A phenylalanine on a short helix stands out at this site on a MaoC-like protein from Pseudomonadota, where the starting nanobody meets it with both framework and CDR3. The target sequence may be just one domain of the protein.

Target sequence: MSEQIWFEDFEPGRVLESPPRRITVEDIDRYAALTGEDHPVHMDEEFARAAGFRGRIAHGLFALALVEGLKARMGGFDRSVIASLGWDKVRFLAPLEPGDEVRLRLELVEKRPSSKPGRGVATERGSLVKADGTVVVTGDHAIILLNRPG

Starting nanobody: QVQLVESGGGVVQTGDSLMLSCTVSGHTSGIIASGWFRQTPRKQREFVAAINGNTGKTIYGNSVKGRFTVSRDNAKNMVYLRMNSLKPEDTAVYFCAVLKIPGNPGDFGNLLVYWGQGTQVTVSS

The predicted pose of the binder on its target:
């Protein structure tokens, strides 16, 4: 069982990292099928190359969704987080391509107690980072964290 | 924010040539590629040709390479497709498309694709 990060354990300044994940063409196909977003830069190799990319690129929002998926794979938040309050300052900084290996870099930024008992609000900064250090997407995520149970 | 209007379609014979035009208007800054796709009722949309907005390099679909030429006239905001040696399998609705970066350079957010309404090309035996 992964060690949970309860409100009390959330230490601003701490950085956590996920295991890696390799991106595939199948990932792009599945995201397009699921969401209906089939823009040619994601679906057509020749059009993507004409635009200056090496080939098809993943959807920006898939890269952001992957931040949450990799957080789940990292562990520690499956029982302590009860809600997402939203994302701020989301920036898409580099293309995500098939064959890329990525990790989540999760910085614990700040926290404050909630007016409701047993919980607080925390802000984390998630970055999807390629093996060479390139940041694909970054954003601030506000979450409700439970206090450690008695 | 970007409007595209195709023209030049029609009915031609096998072996003929035809030139399609696409007028690009509106907020045209940030266009990084322009091109052509085609569609028949029974097939998914097929890439035909595109031209890079920065370098001018062209790329063609395998079925049209050597027969079709894509070009731009920046002064007129036009994109062209010259189609030579037309075959019955080239019969389709042809769509102009542009790819635009919506934000500041280096921002790889959701890229925007704009489409025209299409123009019919019919190649008779």

Nothing here is measured: every structure and outcome comes from computational prediction. Numbering runs sequentially along each chain, with no antibody scheme.

That phenylalanine is target F47, part of a helical patch with P40, V41, A50 and A51. The binder's CDR3 also reaches a target loop running from R91 to P95. Each step mutates the baseline, the best design so far, and is compared with it.

## Step 1: G109N

Is the G109N variant predicted to bind the target more strongly? No, it appears to bind more weakly. Binder G109, in CDR3, only grazes target F92. With asparagine there, the binder cannot be placed reliably, so there are no new contacts to read. The starting design remains the baseline.

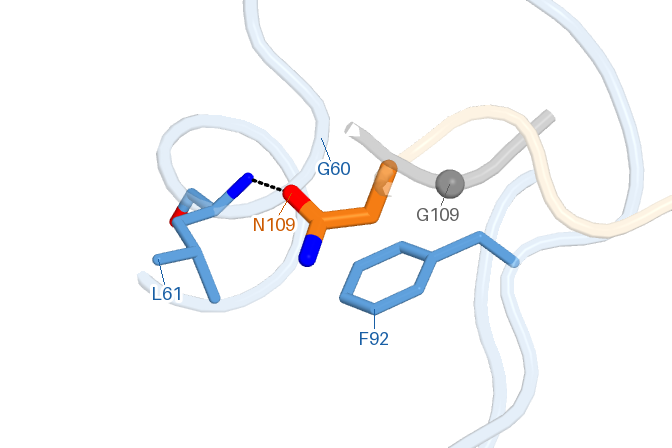
G109N near target G60, L61 and F92, with the old side chain in gray, the new one in orange and target residues in blue. Here and below, any dashes link polar atoms that lie close in one sampled model; a bond that most other predictions lack is treated as absent in the text.

## Step 2: G109K

Weaker or stronger in the prediction: the binder with G109K? Weaker. The light touch on target F92 again gives way to an uncertain placement, and the mutation is dropped. Lysine and asparagine differ in length and charge, so the shared problem may be losing glycine's small size or backbone freedom.

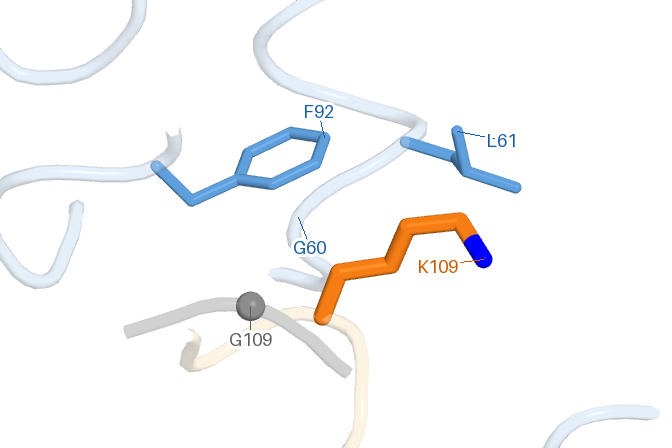
G109K near target G60, L61 and F92.

## Step 3: V113M

How does predicted affinity change with V113M? It rises. Valine at this CDR3 position rests against target H39 and P40; methionine keeps both and also reaches target F47. Binder A33 and A50 now meet that ring too, while binder I32 leaves target A51. A longer, flexible nonpolar side chain probably helps enclose the phenylalanine. V113M joins the baseline.

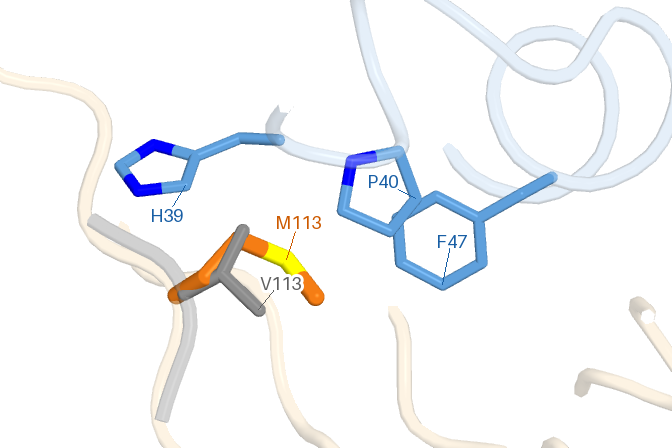
V113M with target H39, P40 and F47.

## Step 4: A50R

Is A50R predicted to strengthen binding? No, the variant appears to bind far more weakly. Binder A50, in CDR2, lies against target F47, and with arginine no dependable binding position emerges. A long, charged side chain likely fits poorly where a methyl group meets the ring. Alanine stays.

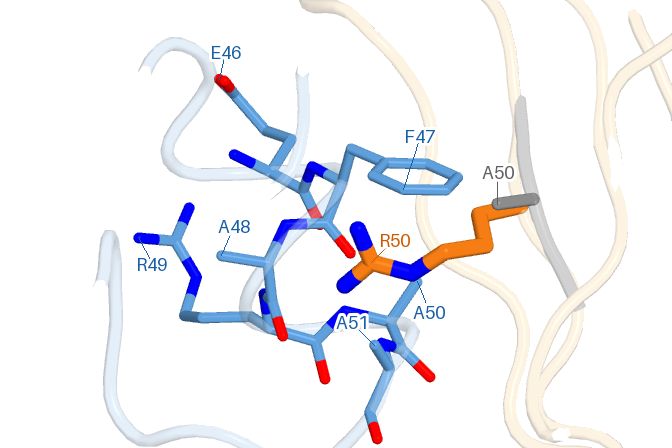
A50R, laid onto the earlier design's pose, with target E46, F47, A48, R49, A50 and A51.

## Step 5: D107L

Weaker or stronger, as modelled: the binder with D107L? Neither. Aspartate at this CDR3 position brushes target R91 and F92, and leucine brushes only F92. The backbone hydrogen bond from binder F108 to target F92 also disappears, without a clear cost. The baseline is unchanged.

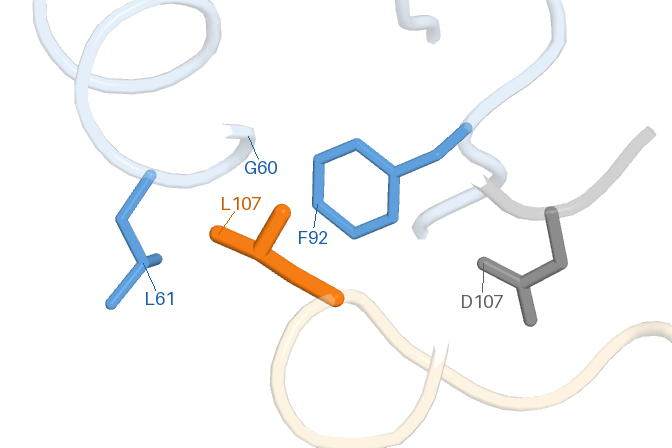
D107L, with the old binder laid onto the new pose, near target G60, L61 and F92.

## Step 6: D107Y

What does D107Y do to predicted affinity? It holds steady. Tyrosine settles against target F92 more fully than aspartate does, but gives up the slight contact with target R91. Extra nonpolar surface here seems to bring no net benefit, and the mutation is left behind.

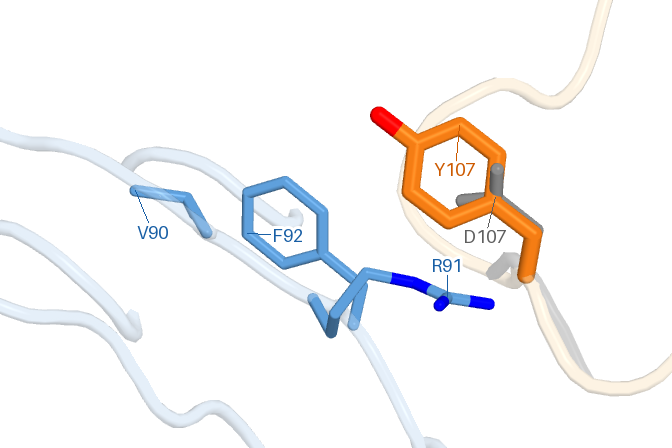
D107Y with target V90, R91 and F92.

## Step 7: N52L

Is the N52L variant expected to bind more strongly? No, it appears to bind far more weakly. Binder N52, in CDR2, hydrogen bonds to the backbone of target A50. With leucine, the model cannot settle on a complex. Leucine is similar in size but has no polar side-chain group, which suggests that the hydrogen bond matters. Asparagine stays.

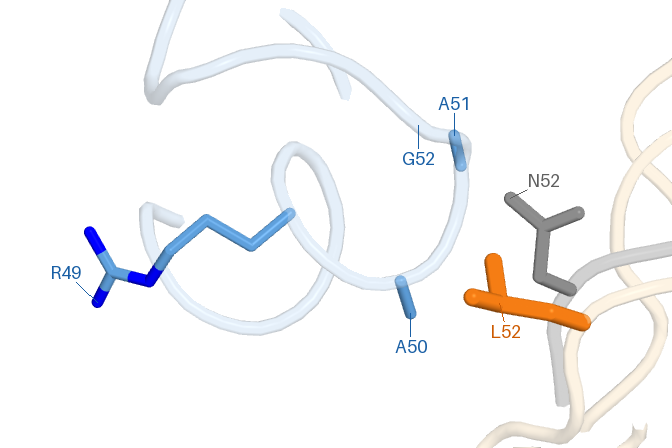
N52L beside target R49, A50, A51 and G52.

## Step 8: A50I and I59S

Weaker or stronger in the prediction: the binder with A50I and I59S? Much weaker. In the baseline's CDR2, A50 touches target F47, while I59 lies along target E46, R49 and A50. The variant has no trustworthy placement and is discarded. Isoleucine may crowd the ring, as arginine may have, and serine may cover too little of the helix, but their effects cannot be separated.

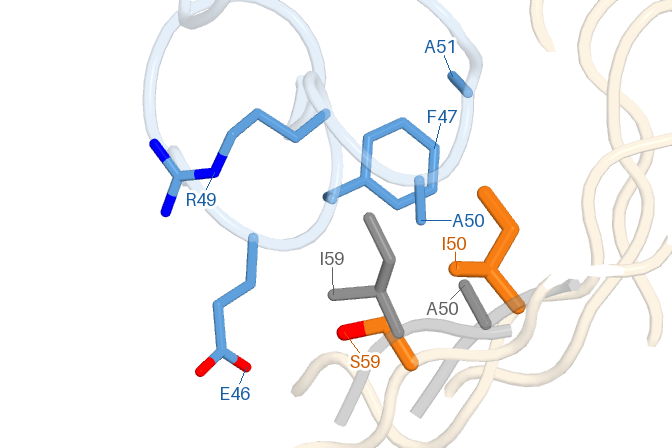
A50I and I59S with target E46, F47, R49, A50 and A51.

## Step 9: D107E and G109D

How does predicted affinity respond to D107E with G109D? It falls. Binder E107 only skims target F92, losing aspartate's slight contact with R91. Binder D109 presses on target F92 more than glycine does, and binder F108 gains target I57, yet these additions do not pay off. The earlier losses at position 109 make G109D the likelier cause, though it is not tested alone. The pair is dropped.

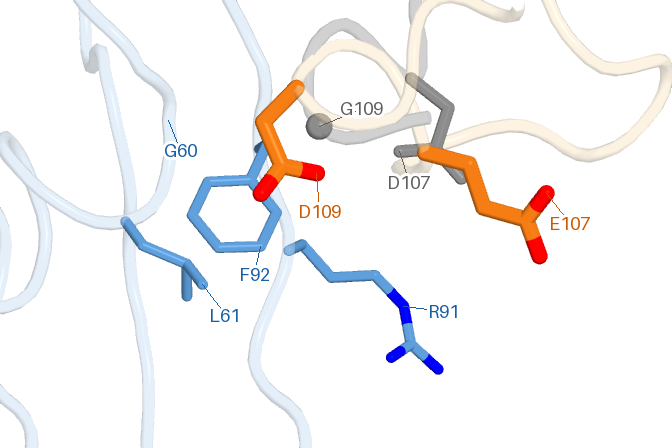
G109D and D107E near target G60, L61, R91 and F92.

## Step 10: D107E and F108L

Is the variant with D107E and F108L predicted to bind more strongly? Yes, it appears to. Binder E107 now forms a salt bridge with target R91, which the shorter aspartate only brushes. Like the phenylalanine it replaces, binder L108 contacts target F53, A94 and P95 and hydrogen bonds to target F92 through the backbone, though it loses L93. Binder G109 gains its own backbone hydrogen bond with target F92.

Glutamate's reach and leucine's smaller bulk may together seat CDR3 better against this loop. Neither can take the credit alone, and both enter the baseline.

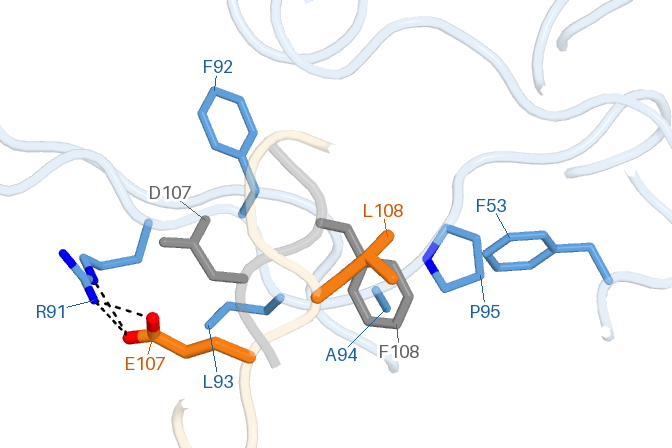
F108L and D107E with target F53, R91, F92, L93, A94 and P95.

## Step 11: L112F

Weaker or stronger, as computed: the binder with L112F? Neither. Both leucine and phenylalanine at this CDR3 position lack a lasting contact with the target. Framework R45 of the binder gains a hydrogen bond to the backbone of target D38, with no evident advantage. Leucine stays.

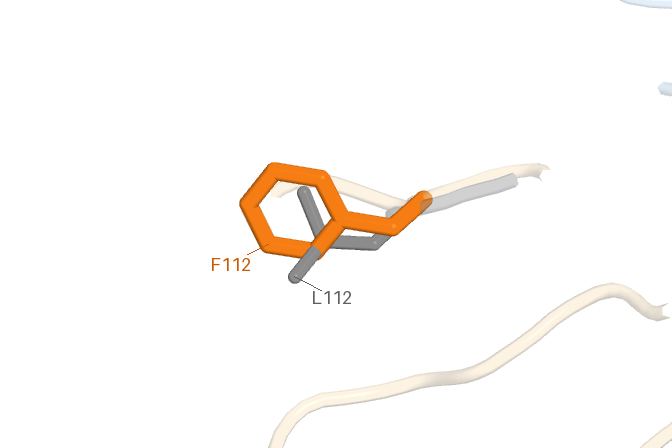
L112F, with no target residue close enough to draw.

## Step 12: I59L

What happens to predicted affinity with I59L? It holds steady. Leucine keeps isoleucine's contacts with target R49 and A50 but loses E46. Either branched nonpolar side chain seems able to cover this face of the helix, so the baseline keeps isoleucine.

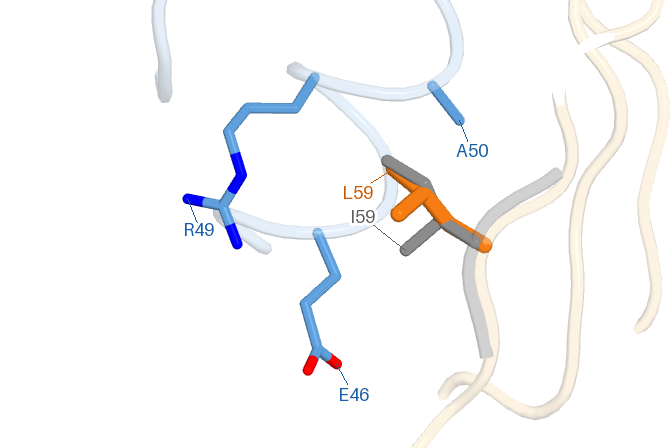
I59L with target E46, R49 and A50.

## Step 13: P102V

Is P102V predicted to make binding stronger? Yes, the variant appears to bind far more strongly. Neither proline nor valine at this CDR3 position touches the target consistently. Further along, binder L108 gains both nonpolar contact and a backbone hydrogen bond with target L93, while binder L111 loses target F53.

Proline restricts the backbone, so replacing it may let CDR3 lie better along the target loop. That is an inference, since the contacts alone hardly explain so large a gain. P102V is carried forward.

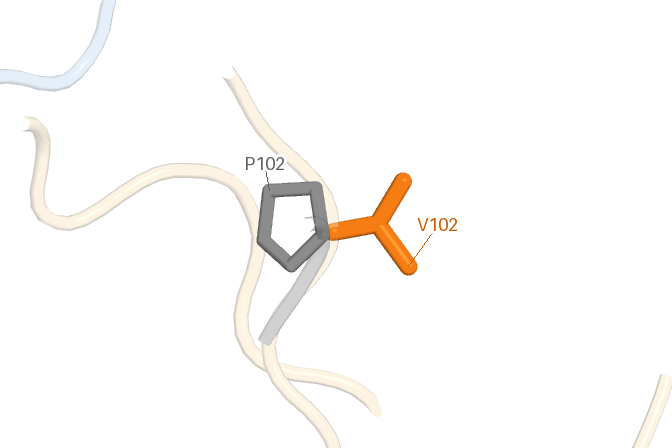
P102V, with no target residue near enough to show.

## Step 14: N110D

Weaker or stronger in the model: the binder with N110D? Neither. Asparagine at this CDR3 position leans on target F92, whereas aspartate only grazes it. The position appears to tolerate both the charge and the lighter contact. The baseline keeps asparagine.

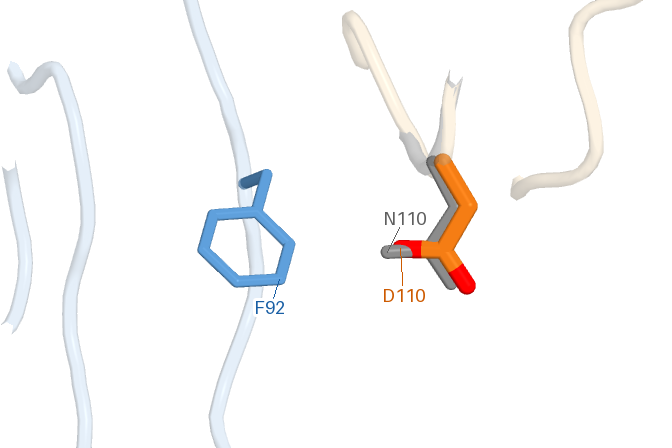
N110D beside target F92.

## Step 15: S34M

How does S34M affect predicted affinity? It stays about level. This CDR1 position has no regular contact with the target as either serine or methionine. Binder R45 comes to rest against target P40, without a clear benefit, and the mutation is not kept.

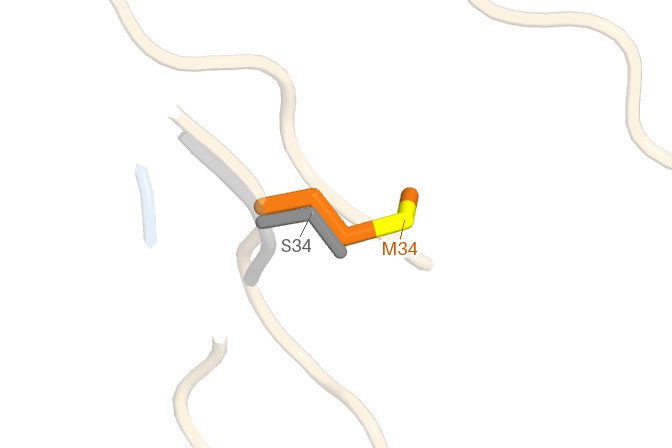
S34M, with no target residue within drawing range.

## Step 16: I101R

Is the I101R variant predicted to bind more strongly? Yes, it appears so. Neither isoleucine nor arginine holds a contact with the target from this CDR3 position, but binder L111 regains target F53. Arginine may suit a solvent-facing spot or shift the loop slightly; the contacts leave the cause open. I101R joins the baseline.

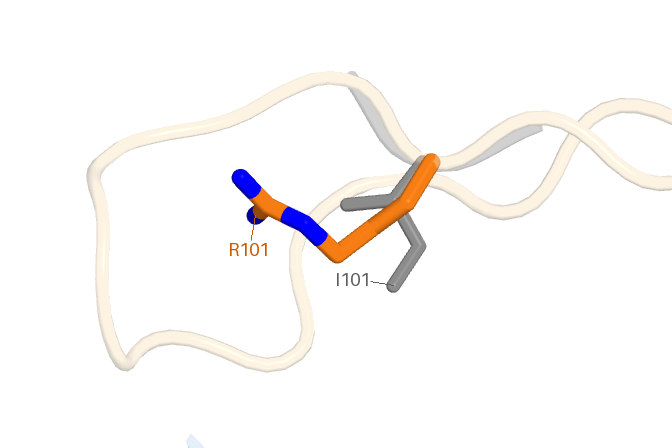
I101R, with no target residue close enough to appear.

## Step 17: I59V and L99Y

Weaker or stronger, as predicted: the binder with I59V and L99Y? Much weaker. In the baseline, binder I59 covers target E46, R49 and A50, and L99 in CDR3 nestles against target V41 and F47. With both mutated, the binder's position becomes uncertain. Tyrosine may be too bulky for that nonpolar spot, or valine too short for the helix; this step cannot tell which. Both are dropped.

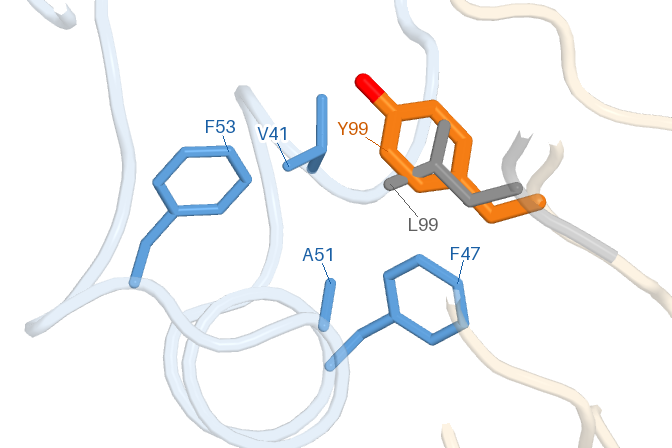
L99Y with target V41, F47, A51 and F53.

## What the target wants

The best design overall carries I101R, P102V, D107E, F108L and V113M, all in CDR3. It is predicted to bind far more strongly than the start, with a confidently modelled interface.

Final nanobody: QVQLVESGGGVVQTGDSLMLSCTVSGHTSGIIASGWFRQTPRKQREFVAAINGNTGKTIYGNSVKGRFTVSRDNAKNMVYLRMNSLKPEDTAVYFCAVLKRVGNPGELGNLLMYWGQGTQVTVSS

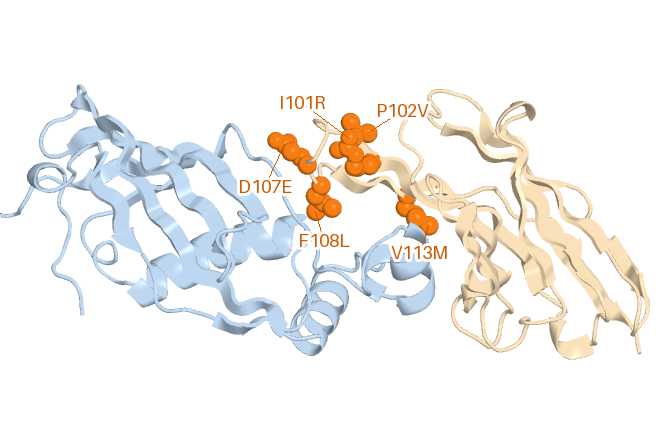
The whole final complex, with the target in pale blue, the binder in pale orange and side chains that differ from the start as orange spheres.

The predictions favor a close nonpolar enclosure of target F47, built from binder A33, F37, F47, A50, L99 and a long, flexible M113. Binder F37, M113 and W115 also cover target P40, and L111 meets target V41 and F53. Along the helix, they favor isoleucine or leucine at binder position 59 and an asparagine at 52 that can hydrogen bond to the backbone of target A50.

At the target's R91 to P95 loop, the favored combination is binder E107 for the salt bridge, L108 for nonpolar contact, and G109, with the backbones of the last two bonding to target L93 and F92 respectively. Away from direct contact, valine is preferred to proline at binder position 102, and arginine to isoleucine at 101.

The predictions argue against replacing binder G109, enlarging binder A50 or making binder N52 nonpolar. Shrinking binder I59 and enlarging L99 are also suspect, although both appear only in paired mutations. Simply adding bulk at binder positions 34, 107 or 112 brings no predicted gain.